Interviewer: The target is a pentapeptide repeat-containing protein from Archangium, possibly a single domain of it: MSQDSCLCEANLENADLRDARLEGANFRDANLERVQFERANLTNACFDHANLERATFHEANLYRVKGLTMPAPETPQE

The starting antibody Fv is: VH: EVQLVESGGGLVKPGGSLRLSCAASGFTLSDYSMHWVRQAPGKGLEWVSSISGDGGTAYYADSVKGRFTISRDNSGNSLFLQMNSLRVEDTAVYYCARREALLEDGTVSNLLNNWGQGTLVTVSS VL: QSVLTQTPSASGTPGQRVTISCSGSRSNIGRHSVYWFQQFPGAAPQLLIYRDDQRPSGVPARFSGSKSDTSASLAISGLRSEDEAHYYCAARDGNGKAWVFGGGTKVTVL

Modelled complex:
């Protein structure tokens, strides 16, 4: 997998991308439905306008990704 | 607090044009793809258009393709729908909506979970 | 784009179970997740069910969704007067760029 590559509009539905090196990858408008991203490095990747329904990301590196909302961290206590 | 407020609706004759605005607050608009969805009086919902967070791509329903243009001004936190060559069947309340791709327990769901209150467009001779 | 087909109305008395059907095709429900929206008069739609059968926070457990092949159902158990509203199904269509909605079901609580 190439870093910083444009995968815009790619049809990757059901693809296995576990352990992939995808730093800076641009997935704008891609069909990523049911893609497996487990343990992938997705640092700085962009998912803007992508179909991510049912995609899985267990243990993936999602630092600074765009187009994906993560659960808010707990408000710090005291 | 996420808020979306549509404006620009009104009465227009067939063949006319109208520009709708959607003012966003409580979030950074450029981080989200945005949608327009309409509802004819007494009828169901119809998806109209979507646009990427950076404005680089847009999709349209076949019923409006070539006549409507979705756009955004991210510095002004606003979404727009330019409607040209209006027809009677375009009469509807128009909603803007934010899409959220929410990651929960390692799995993503697409949520269309924040809607404005809508603005009424009436196309009548 | 295909329109999802819903029965126009359903009714029940408080405490009863009401089921709303939504029929589509292989290009939408048969391929993509189903969503349900609740709409009260004069208000915008609100998300009720996502990913076929998941409830957002704040949606009571008496609302449940299911899907089989190209059809989906929303069930309301223990019907209450505040459930009187219109209910719409939705799904992506084709390659997932477009969305399609049902025509809506009006639920009346007798």
């Amino acid at each position: 997998m190439s870093q910083d590559s444009c995968l815009c509009e790619a049809n990757l539905e059901n693809a296995d991308l576990r352990d992939a090196r995808l730093e800076g990858a641009n997935f704008r408008d891609a069909n990523l439905e049911r893609v497996q991203f487990e343990r992938a490095n997705l640092t700085n990747a962009c998912f803007d306008h992508a179909n991510l329904e049912r995609a899985t990301f267990h243990e993936a590196n999602l630092y600074r990704v765009k187009g994906l909302t993560m659960p808010a961290p707990e408000t710090p206590q005291e | 607090e996420v808020q979306l407020v549509e404006s620009g609706g009104g009465l227009v004759k067939p063949g006319g044009s109208l520009r709708l605005s959607c003012a966003a607050s409580g979030f950074t608009l450029s981080d989200y793809s945005m949608h327009w969805v309409r509802q004819a009086p007494g009828k169901g919902l119809e998806w109209v258009s979507s646009i990427s967070g950076d404005g680089g791509t847009a999709y349209y329903a076949d019923s409006v393709k070539g006549r409507f243009t979705i756009s955004r001004d991210n510095s002004g936190n606003s979404l727009f729908l330019q409607m040209n060559s209006l027809r009677v069947e375009d009469t509807a309340v128009y909603y803007c909506a934010r899409r959220e791709a929410l990651l929960e327990d390692g799995t993503v769901s697409n949520l269309l979970n924040n809607w404005g209150q809508g603005t009424l467009v009436t196309v009548s001779s | 784009q295909s329109v999802l087909t819903q029965t126009p109305s359903a009714s029940g008395t408080p405490g009863q179970r009401v089921t709303i059907s939504c029929s589509g095709s292989r290009s939408n429900i048969g391929r993509h997740s189903v969503y349900w929206f609740q709409q009260f008069p004069g208000a915008a739609p609100q998300l009720l069910i996502y990913r076929d059968d998941q409830r957002p926070s704040g949606v009571p457990a008496r609302f449940s969704g299911s899907k089989s092949d190209t059809s989906a159902s929303l069930a309301i158990s223990g019907l209450r007067s505040e459930d009187e509203a219109h209910y719409y199904c939705a799904a992506r269509d084709g390659n997932g760029k477009a969305w399609v909605f049902g025509g809506g079901t009006k639920v009346t609580v007798l």

Designer: All structures and outcomes here are model predictions, not experimental measurements.

Interviewer: Numbering each chain sequentially, what comes of R to K at position 99 and S to P at position 109, both in VH?

Designer: The pair is predicted to impair binding severely. VH R99 hydrogen-bonds to the backbone of target A50, and VH S109 grazes target E53. The variant has no reliable placement, so contacts cannot say which replacement matters.

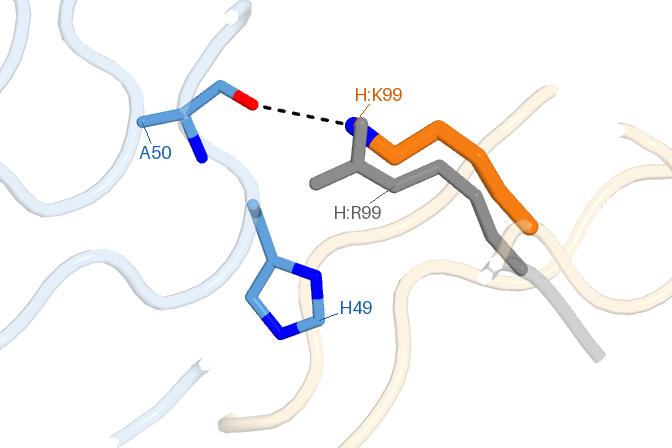
VH R to K at position 99 near target H49 and A50, with the old side chain gray, the new orange and target residues blue. Throughout, dashed lines are the polar contacts of just the one model drawn; a bond that most other predictions lack is treated as absent in the text.

Interviewer: And VH D to S at position 54 with G to E at position 56?

Designer: This is predicted to boost binding, and becomes the reference. VH D54 forms a salt bridge with target R28 but sits beside the like-charged target D48. Serine hydrogen-bonds to that aspartate instead, while VH E56 takes over the bridge. Together, they probably relieve repulsion without sacrificing attraction.

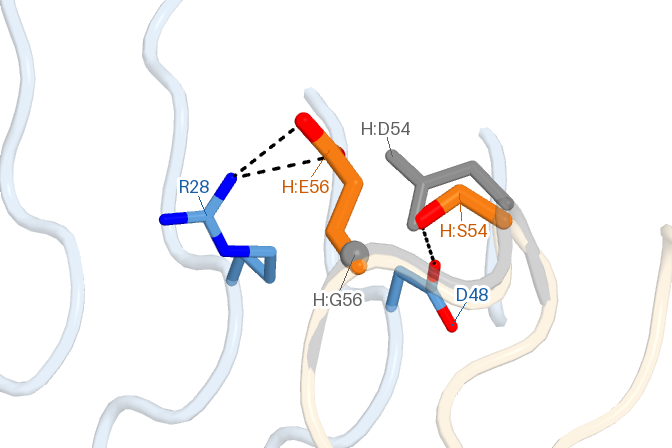
VH D to S at position 54 and G to E at position 56, with target R28 and D48.

Interviewer: What about VH V to A at position 108, in CDR-H3?

Designer: It is predicted to be beneficial, and is carried forward. Valine rests against target L52, F57 and L68. Alanine keeps only the first contact here, but preserves backbone bonds to target R54 and A55. A smaller side chain may let the loop settle more comfortably.

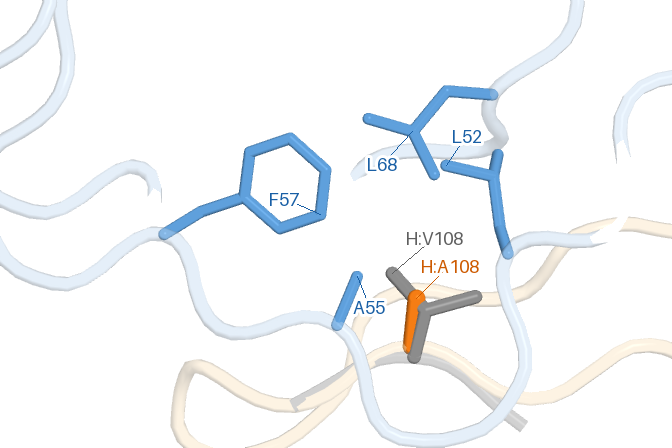
VH V to A at position 108, with target L52, A55, F57 and L68.

Interviewer: How about VH S to E at position 52 with Y to L at position 59?

Designer: The variant is far less likely to bind, by the model. Glutamate adds bonds to target H49 but brings negative charge beside target D48, which loses two bonds to the CDR-H2 backbone. Leucine also drops tyrosine's bond to target D29. Repulsion plausibly contributes.

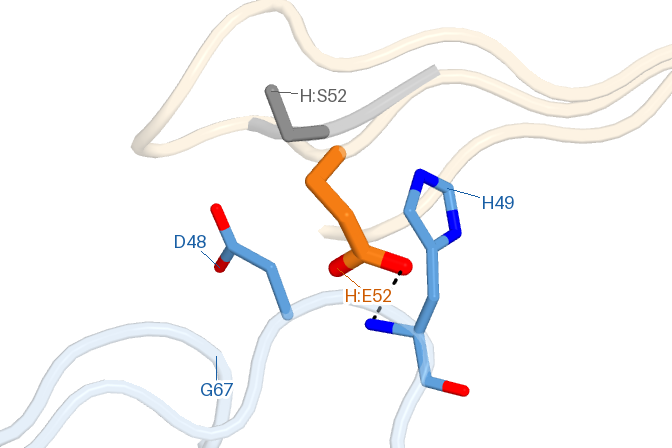
VH S to E at position 52, with target D48, H49 and G67 and the old binder overlaid on the new pose.

Interviewer: And S to T at position 50 of VH, plus S to A at position 33 of VL?

Designer: These are predicted to diminish binding sharply. Threonine loses serine's hydrogen bond to target H49, while alanine, lacking a hydroxyl, loses those to target E53 and R54. Either loss could matter.

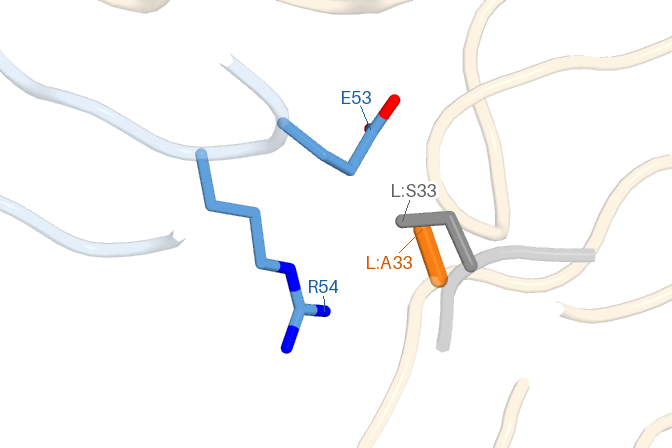
VL S to A at position 33, with target E53 and R54.

Interviewer: What of VH S to Q at position 50 with L to T at position 103?

Designer: They are predicted to be strongly deleterious. Glutamine also misses target H49, suggesting that serine fits best there. Threonine retains leucine's contacts with target L68 and M70 but not F57, covering less of that hydrophobic patch.

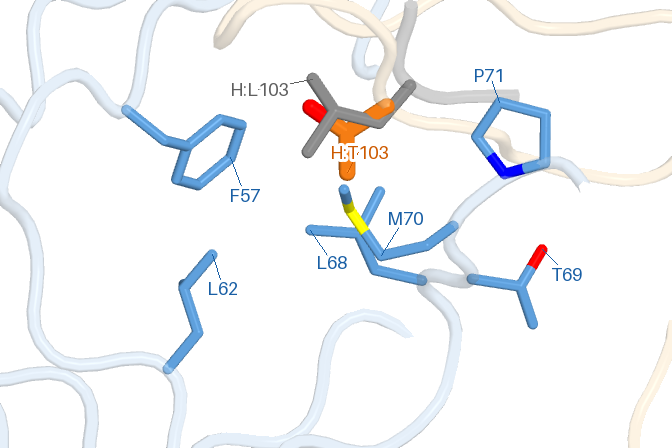
VH L to T at position 103, with target F57, L68 and M70.

Interviewer: Take VH G to A at position 53 and R to H at position 99, with VL R to K at position 31 and R to G at position 92.

Designer: The set is predicted to be roughly neutral, so the reference stays. VH A53 keeps the backbone bond to target D48. The arginines' contacts with target H49, A50, E13 and N51 disappear, though new bonds to target R34, N31 and N51 may compensate. None of these arginines seems indispensable.

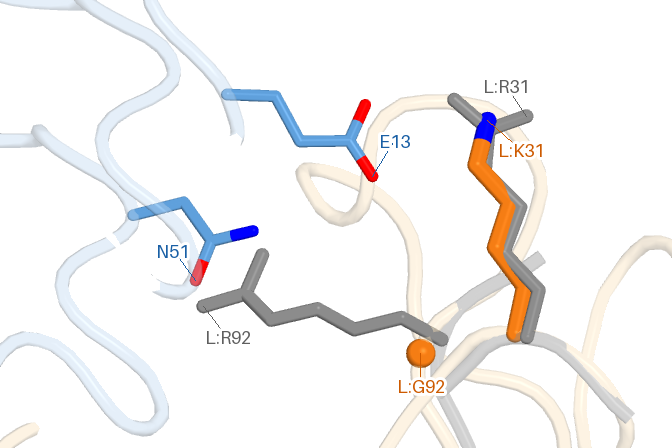
VL R to K at position 31 and R to G at position 92, with target E13 and N51.

Interviewer: And VH G to R at position 53 with T to S at position 107?

Designer: Here the replacements are predicted to impair binding greatly. Arginine presses against target D48 and K66, perhaps crowding the site, and VH S54 loses its backbone bond. Serine, a methyl group short of threonine, only brushes target R54.

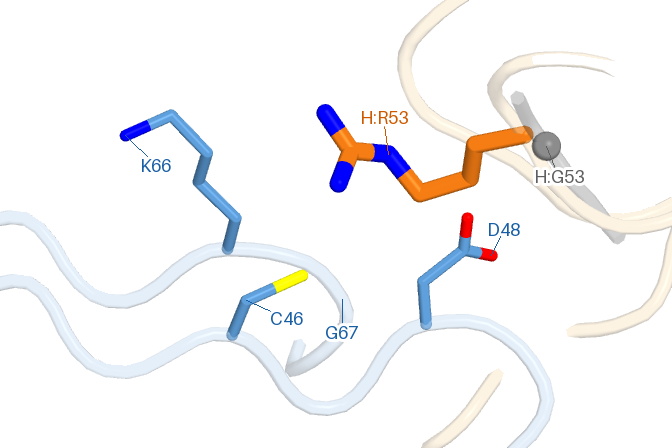
VH G to R at position 53, with target D48 and K66.

Interviewer: What does VH A to I at position 101 do alone?

Designer: It is predicted to diminish binding greatly. Isoleucine adds target L52 to alanine's contact with L68, but VH L103 loses its own L68 contact and VH N110 loses a hydrogen bond. The extra bulk probably displaces its neighbors.

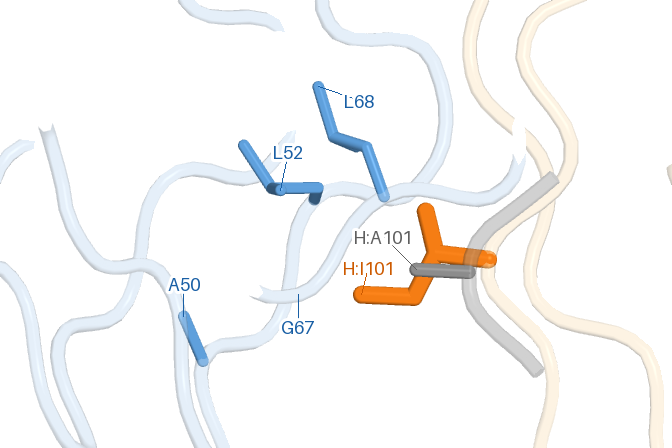
VH A to I at position 101, with target L52 and L68.

Interviewer: How about VH S to I at position 33 with S to H at position 109?

Designer: By the model, this variant is much less likely to bind. The serines lie against target H49 and near E53, respectively. With larger residues, no dependable pose emerges, so crowding is only a guess.

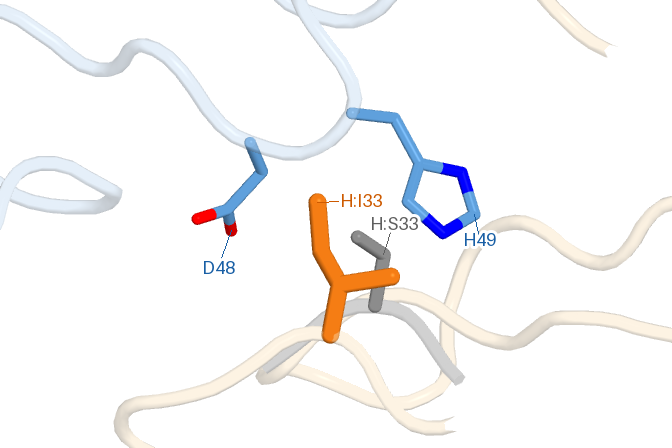
VH S to I at position 33, with target D48 and H49.

Interviewer: And VH S to F at position 54 with Y to D at position 59?

Designer: They are predicted to leave binding about unchanged, and are not kept. Phenylalanine gives up the bond to target D48, and aspartate loses the one to D29. Target H49 trades bonds from VH S50 and T57 for ones from VH D59 and S33, suggesting its partners can be exchanged.

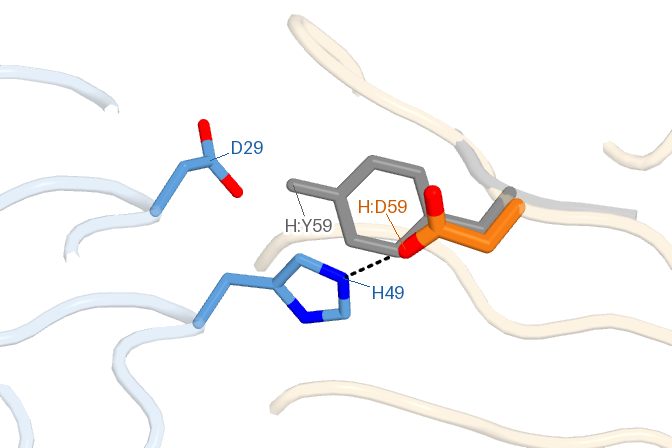
VH Y to D at position 59, with target D29 and H49.

Interviewer: Consider VH A to Y at position 101, G to H at position 106 and N to Y at position 110, plus VL D to W at position 52.

Designer: The combination is predicted to be highly deleterious. VH Y101 reaches target N51 to E53, and VH H106 meets target H58. However, VH Y110 loses asparagine's bond to the target L52 backbone, and tryptophan sacrifices a salt bridge with target R54. Added bulk apparently cannot make up for these losses.

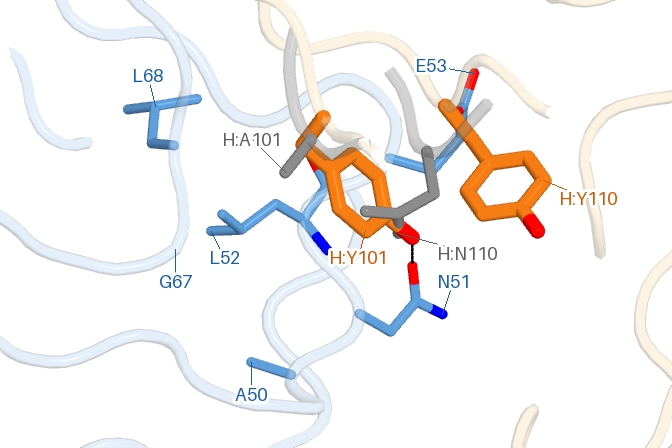
VH A to Y at position 101 and N to Y at position 110, with target N51, L52 and E53.

Interviewer: What about VH Y to L at position 32 with G to Q at position 106?

Designer: These are predicted to impair binding substantially. Leucine, like tyrosine, hardly reaches target T69. Glutamine keeps glycine's backbone bond to target F57 and adds contact with H58. Farther away, target H49 loses two hydrogen bonds, which the local contacts don't explain.

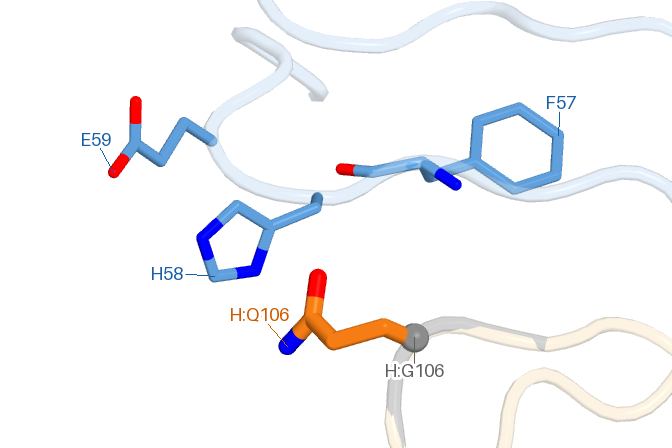
VH G to Q at position 106, with target F57 and H58.

Interviewer: And VH S to R at position 54, T to S at position 107 and N to Y at position 110, with VL R to N at position 51?

Designer: Binding is far less likely, by the model. The original residues engage target D48 and L52 to R54. No trustworthy pose remains, leaving the cause unresolved.

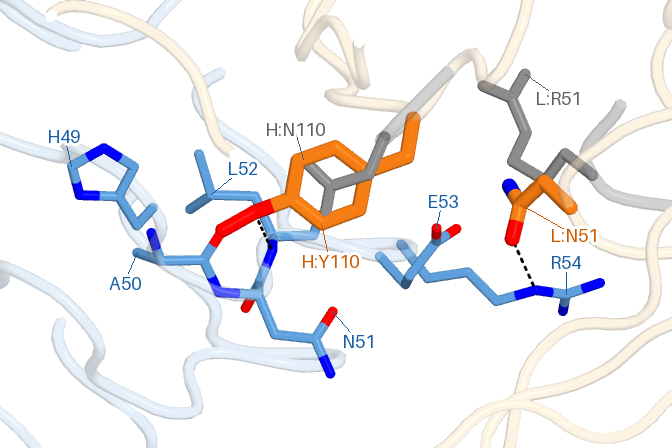
VH N to Y at position 110 and VL R to N at position 51, with target L52, E53 and R54.

Interviewer: What of VH Y to F at position 32, T to S at position 57, D to R at position 105 and T to V at position 107?

Designer: Together they are predicted to improve binding, giving a new reference. Phenylalanine still skims target T69, serine preserves bonds to target D29 and H49, and valine keeps threonine's contact with target R54. Arginine loses a backbone bond to target H58. These contacts don't explain the gain or single out a replacement.

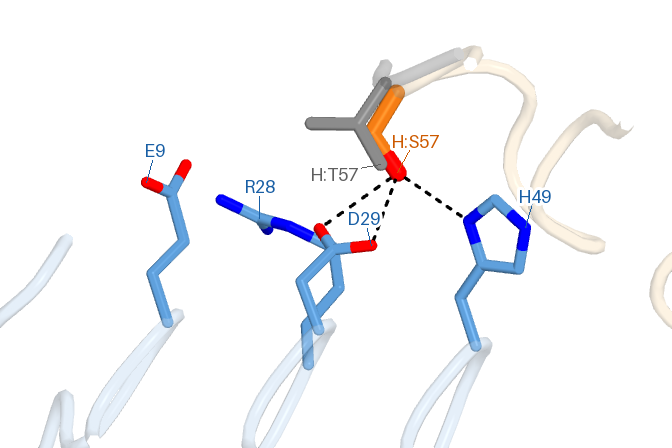
VH T to S at position 57, with target D29 and H49.

Interviewer: Which design comes out best?

Designer: That last variant, which also carries VH S54, E56 and A108, is predicted to bind far better than the start: VH: EVQLVESGGGLVKPGGSLRLSCAASGFTLSDFSMHWVRQAPGKGLEWVSSISGSGESAYYADSVKGRFTISRDNSGNSLFLQMNSLRVEDTAVYYCARREALLERGVASNLLNNWGQGTLVTVSS VL: QSVLTQTPSASGTPGQRVTISCSGSRSNIGRHSVYWFQQFPGAAPQLLIYRDDQRPSGVPARFSGSKSDTSASLAISGLRSEDEAHYYCAARDGNGKAWVFGGGTKVTVL

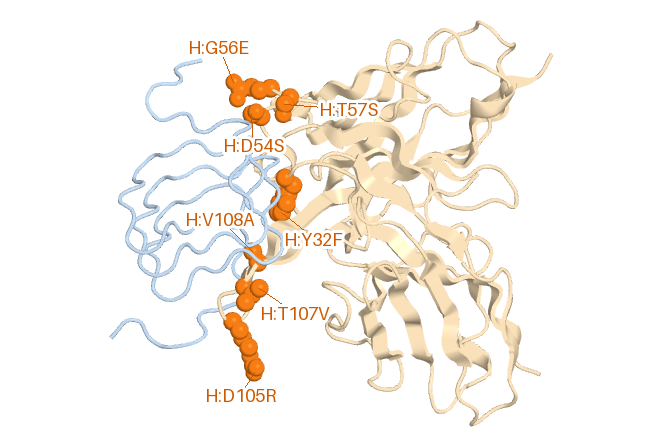
The final complex, with target pale blue, binder pale orange and side chains differing from the start as orange spheres.

Interviewer: So what does this target want?

Designer: The predictions favor small residues at VH 50, 52, 53 and 57 around target D48 and H49, with neutral serine at VH 54 and glutamate at VH 56 facing target R28.

They favor a CDR-H3 that pairs backbones with the target, using alanine at VH 101 and 108, glycine at 106, a branched residue at 107 and leucine at 103 over the hydrophobic patch. Target E53 and R54 suit the polar partners VH N110 and VL S33, Y35 and D52.

They argue against acids beside target D48 and bulk at VH 101. Larger residues at VH 50, 106, 109 and 110 also look risky, though they appear only in combinations.